Biochemist: Which surface of the target, a carbon-nitrogen family hydrolase from the Terrabacteria group, does this 71-residue minibinder cover?

Target: MIRIACAQLHLTKDMEENYHKALLYLHKAKLAGAQLVCFPEGQLSEYTPQYAGLPKENIAIALDHPYIKGFCHACRNEGIIGVFSLTLTWDAQIYSTMMVIDETGCIKAIARKNHIVRAPHFYEQDYFTPGDDGFIVVPTSAGNIGLIVCFDRHYPESFRTLALKGADVAITAVANETTEPLEIFQWELRIPAFQNSFYTVMVNRTGREGVMDFCGQSLVAAPDGTLTALAGVEEELLLANMDYEKSKILRNEKQYLSLRRRDMFEL

Starting binder: MFDEDELDLDSEEAKELLNSEEYKDFLKEAREIAKTIKDEDERKEFYDDLVMGYFRNGNLKDALKEVLEKR

Here is the predicted structure of the unmutated complex.
Amino acid sequence: MIRIACAQLHLTKDMEENYHKALLYLHKAKLAGAQLVCFPEGQLSEYTPQYAGLPKENIAIALDHPYIKGFCHACRNEGIIGVFSLTLTWDAQIYSTMMVIDETGCIKAIARKNHIVRAPHFYEQDYFTPGDDGFIVVPTSAGNIGLIVCFDRHYPESFRTLALKGADVAITAVANETTEPLEIFQWELRIPAFQNSFYTVMVNRTGREGVMDFCGQSLVAAPDGTLTALAGVEEELLLANMDYEKSKILRNEKQYLSLRRRDMFEL
Amino acid sequence: MFDEDELDLDSEEAKELLNSEEYKDFLKEAREIAKTIKDEDERKEFYDDLVMGYFRNGNLKDALKEVLEKR
């Protein structure tokens, strides 16, 4: 039994303010008995891609930035795994990423966002370089964690790839605005959980940022496609218990992965 | 359980704390104390430890005591 915390946060232009809020919620997750805590997409800044063509360096930090060292230190001191979403400068490029830091303070993996959109309120191509490392599964004491950055979740192949790589849970950090019915939003996570017989987690930001109004409603879906937990629209630390033996049993029973006819798919 | 002495804030209380003048005054004082450490990496780590101590204890005095006792 693994307890996850989803830090559903309102975020601002003030990076230090966002950093301290992340530290507070990491501690709250520890007090709540969570083994891991996850954070929304681009957690250290407001969602700047809502605007076209602003200076992209203002939202990015280098891999040796003091805040990354600080997250490592905090994870070690609290004895908790952190799944952060950070905008990183890397070889003169800027990537939207998710980073796993384990309970010993070790950076276990960094996944870069692969599918970069350009559309009204989502001018992400103005800021981010596409990743080229594919989809990553991270072994941890809290299970095999699959990472999906926001827009990558719209591709069923993303979740299936993580499942085939042995993920127990797929965690997606998002910045979702209320533009669709709530049930569609939930089914985007519930269906992959069902189809891949694993947990899915979405952690969102909340509240008004510039021209966007983020809907919160972070969630955890179980391997049978049911909702384990659903947050409201305000700041919240959402808690859920995940039973990976249930996932293993269902995966063996359903056989969706083992029965695949790979030669029939157009790729 | 033995963490009952620590602050256990719900999300609205956490929001109120982070926006409070008391917290802002704490940050200012914590920065001044941290300036006594010349090494930049050690200074930033000490400052972060004070901030976490504040989240656990609700005041600078107890945060500082906690951080120094870990030394």

Structural biologist: Mainly two helical stretches of the target, Glu16 to Leu31 and Pro66 to Glu78. The binder's third helix supplies many contacts, with others from its N-terminal loop and first two helices. All structures and binding effects here are computed and would need experimental confirmation.

Biochemist: What does the first trial, L7V, do?

Structural biologist: Computed binding goes down sharply. Binder Leu7, in the loop, only grazes target His27 and Leu31, yet the shorter valine leaves no reliable pose. Such light contacts don't explain the loss.

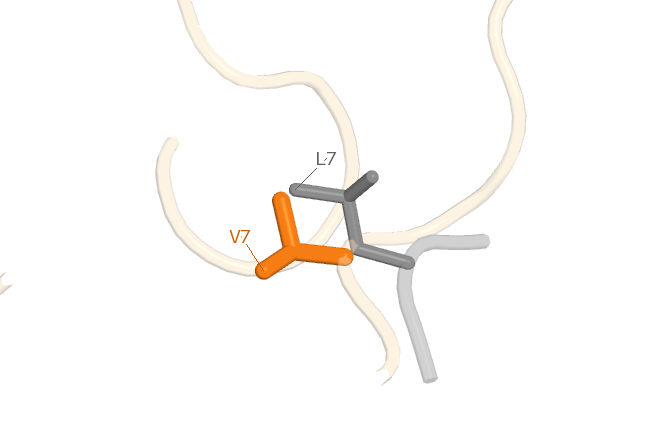
L7V, with no target residue near enough to draw; close-ups show old side chains gray, new ones orange and target residues blue. The close-ups each come from a single predicted structure, whose polar contacts are dashed; the text follows the consensus of the predictions, so the two can differ.

Biochemist: And D41E, in the third helix?

Structural biologist: It is a far poorer predicted binder. Binder Asp41 forms a salt bridge with target Lys69. Glutamate keeps the charge and adds one carbon, but the complex can no longer be placed confidently.

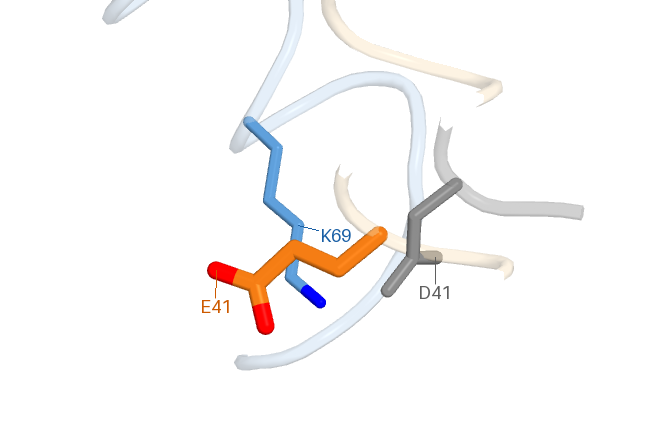
D41E beside target Lys69.

Biochemist: What about S11K+E45L?

Structural biologist: Computed binding goes down steeply. Binder Ser11, in the first helix, hydrogen-bonds to target Tyr25; lysine lies against target Glu235 instead. Leucine at binder position 45 touches target Lys69 and His73 but cannot make glutamate's hydrogen bond to His73. Binder Leu9 and Tyr47 also lose hydrogen bonds, so the new packing seems a poor trade.

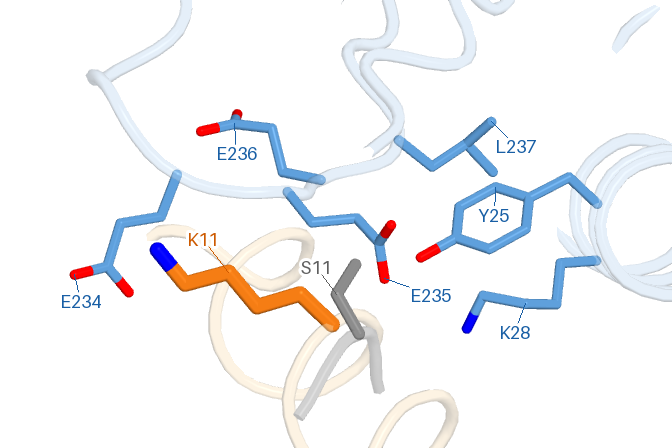
S11K near target Tyr25, Lys28 and Glu235.

Biochemist: How does D41E+V67A fare?

Structural biologist: It is a much poorer predicted binder, with no dependable pose. Binder Val67, in the fourth helix, has no steady target contact, and trimming it does not rescue D41E.

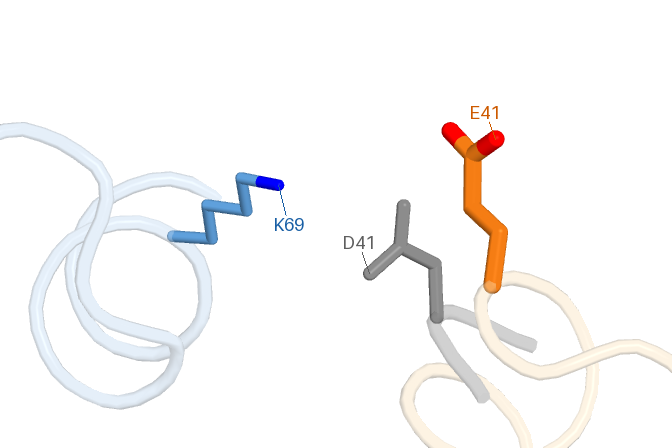
D41E near target Lys69, with the variant overlaid on the earlier pose.

Biochemist: And D8R+D49R?

Structural biologist: Computed binding goes down a long way, and the pose becomes uncertain. Binder Asp8 rests on target Leu31, and binder Asp49 hydrogen-bonds to target His73. Long, positive arginines may suit neither site, but either could be responsible.

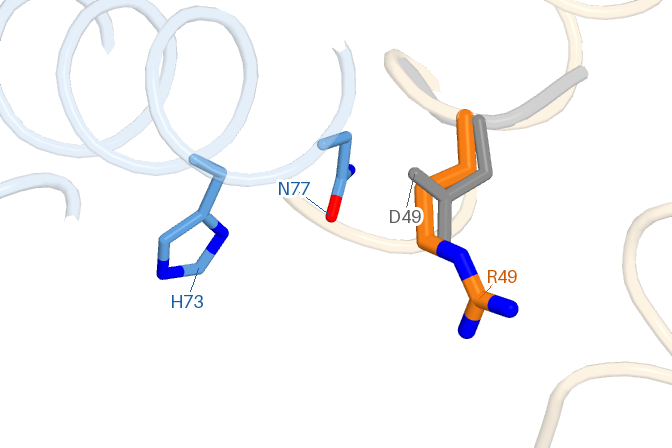
D49R beside target His73 and Asn77.

Biochemist: What happens with D41E+K44N?

Structural biologist: Computed binding goes up, and this becomes the incumbent. Binder Glu41 keeps the salt bridge to target Lys69, while Asn44 only brushes target Pro66, where lysine packed. Since D41E alone does badly, K44N makes the difference in this pairing. Removing a positive charge near Lys69 might help, though K44N alone is untested.

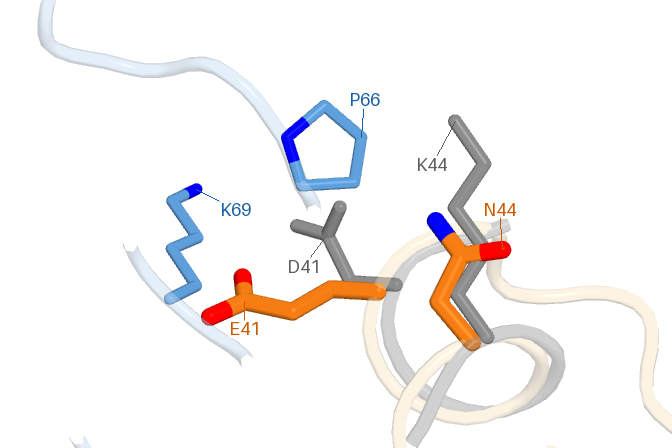
D41E+K44N with target Pro66 and Lys69.

Biochemist: Building on that, what does D48R do?

Structural biologist: It makes a far poorer predicted binder, without a trustworthy pose. Binder Asp48, in the third helix, packs against target Tyr19 and hydrogen-bonds to it. Arginine is probably too bulky there, and cannot accept a hydrogen bond as aspartate does.

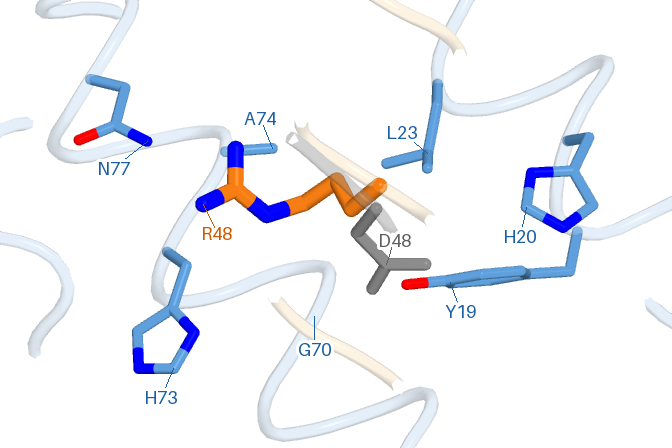
D48R among target Tyr19, His20, Leu23 and His73.

Biochemist: And A14S+E41D?

Structural biologist: Computed binding holds about level, so the incumbent stays. In the binder's first helix, Ala14 packs on target Leu24; serine instead hydrogen-bonds to target Lys28, while binder Ser11 loses its bond to Tyr25. Those changes may cancel. Restored Asp41 still pairs with target Lys69, suggesting either acid serves alongside Asn44.

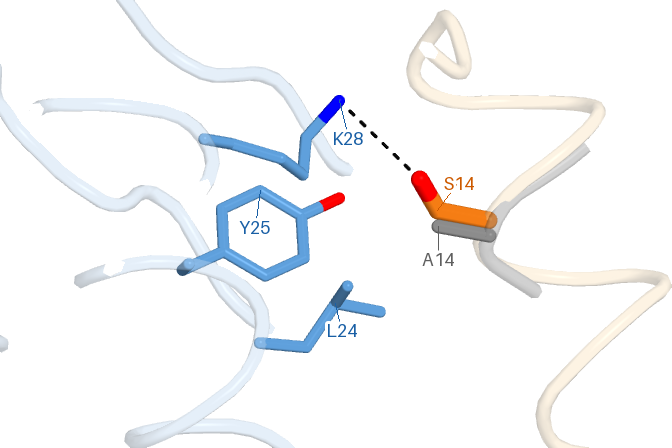
A14S near target Leu24, Tyr25 and Lys28.

Biochemist: What comes of D8I+S11Y?

Structural biologist: Computed binding goes down heavily. The binder shifts, with Ile8 only skimming target Leu237 and Tyr11 reaching target Glu234 and Glu235. Gone are serine's hydrogen bond to Tyr25 and the one from binder Leu9's backbone to target Lys28. The ring may be too large for the original arrangement.

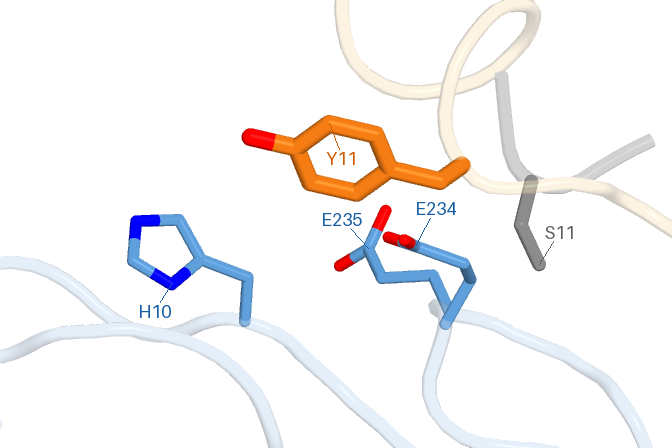
S11Y near target Glu234 and Glu235, with the old binder overlaid on the new pose.

Biochemist: And D8V+E45T?

Structural biologist: Computed binding is essentially unchanged, and neither substitution is kept. Binder Val8 makes less contact with target Leu31. Thr45 still packs on target His73 but gives up glutamate's hydrogen bond there and its salt bridge to target Arg76. The Glu41 bridge goes too, so these polar links appear dispensable here.

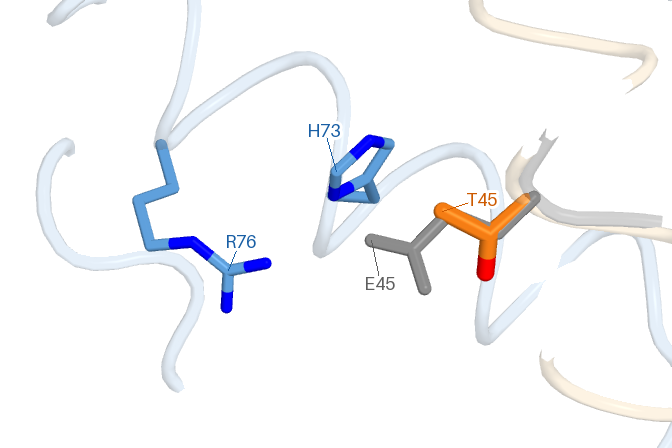
E45T beside target His73 and Arg76.

Biochemist: How about S11F+A14H?

Structural biologist: That is a much poorer predicted binder. Binder Phe11 packs against target Tyr25, Glu236 and Leu237, and His14 adds a hydrogen bond to target Lys28. But serine's bond to Tyr25 disappears, as do Leu9's backbone bond, Asp8's packing and Glu45's bond to His73. Added bulk plausibly displaces the binder's loop.

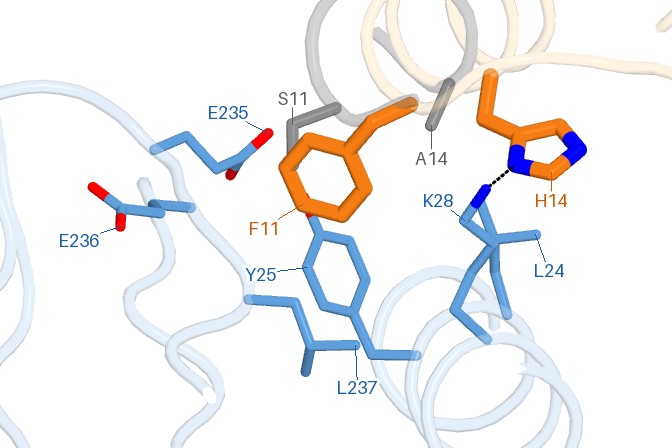
S11F+A14H near target Leu24, Tyr25, Lys28 and Leu237.

Biochemist: What does D48E+R56N give?

Structural biologist: Computed binding goes down drastically, with no credible pose. Glutamate lengthens the binder side chain that meets target Tyr19. Binder Arg56, also in the third helix, lies on target His27 and forms a salt bridge with target Glu78, which neutral asparagine cannot do. Either change could account for it.

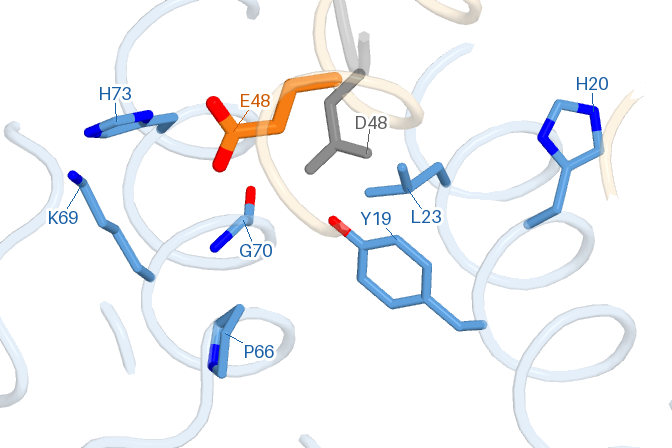
D48E near target Tyr19, His20 and His73.

Biochemist: And D10S?

Structural biologist: It is a better predicted binder and takes over as incumbent. At this binder loop position, both aspartate and serine make only glancing contact with target Lys28. Binder Phe55 gains packing on target His20, but the local contacts offer no clear explanation.

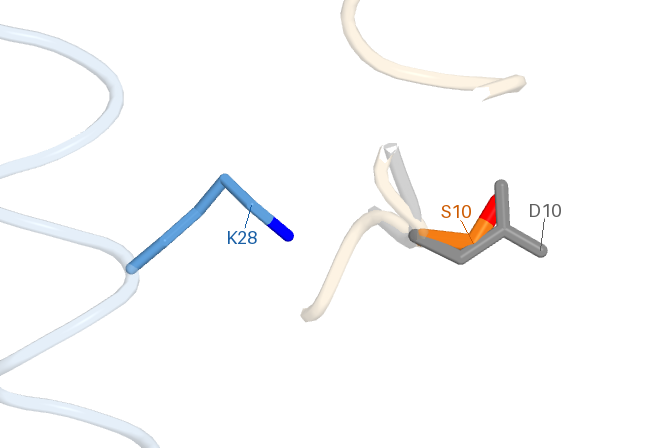
D10S beside target Lys28.

Biochemist: On that background, what about S11W+R56H?

Structural biologist: Computed binding goes down sharply, and no pose is convincing. Tryptophan replaces the binder's small hydrogen-bonding partner for target Tyr25, and histidine, short and mostly neutral, is unlikely to preserve the salt bridge to target Glu78. Their effects can't be separated.

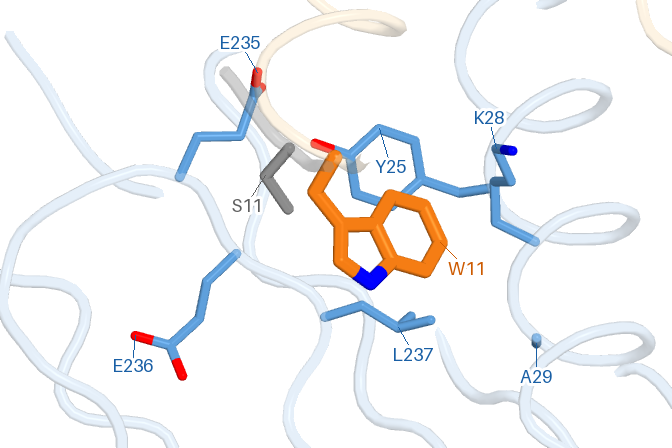
S11W near target Tyr25, Lys28 and Leu237.

Biochemist: And D3T?

Structural biologist: Computed binding scarcely moves, so the incumbent stands. Neither residue at this binder loop position holds a target contact, and neighbouring Phe2's new packing on target Lys30 brings no evident benefit.

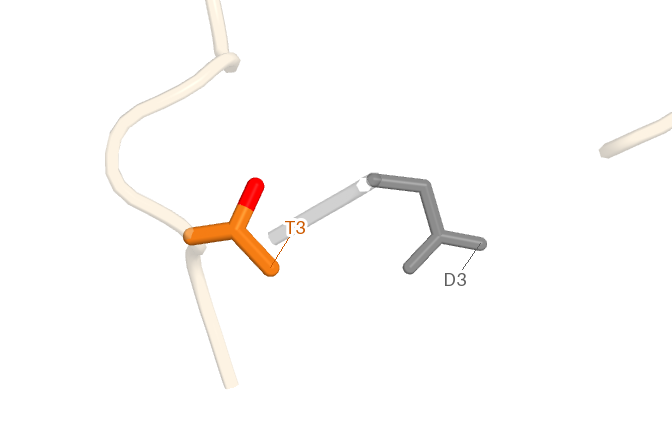
D3T, with the old binder overlaid on the new pose and no target residue near enough to draw.

Biochemist: Which design is best overall?

Structural biologist: The one carrying D10S+D41E+K44N, a far better predicted binder than the start, with a confidently modelled interface.

Final binder: MFDEDELDLSSEEAKELLNSEEYKDFLKEAREIAKTIKDEEERNEFYDDLVMGYFRNGNLKDALKEVLEKR

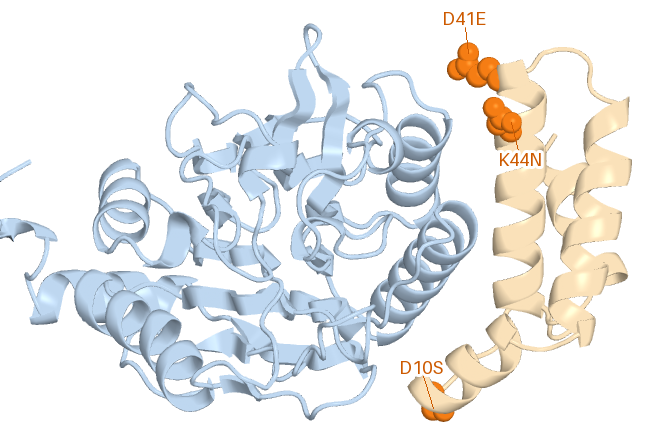
The final complex, with the target pale blue, the binder pale orange and the changed side chains as orange spheres.

Biochemist: So what does this target want from a binder?

Structural biologist: The predictions favor a hydrophobic patch ringed by well-fitted polar groups. Binder Leu18, Val51, Met52 and Phe55 cover target His20, Leu23 and Leu24, while Tyr23, Arg31 and Tyr47 make polar contacts with target His20 and Glu16, though no trial varies these positions.

Around them, the predictions favor short acids at binder positions 48 and 49 for target Tyr19 and His73, arginine at 56 for Glu78, and serine at 11 for Tyr25. In the loop, keep Leu7, Ser10 and Leu9's backbone bond to target Lys28. Pair Glu41 with Asn44, although its salt bridge to Lys69 is absent from the final model.

Avoid arginine at 48 and Glu41 alongside Lys44. Be wary of bulk at 11 or losing Arg56, though that evidence comes only from paired substitutions.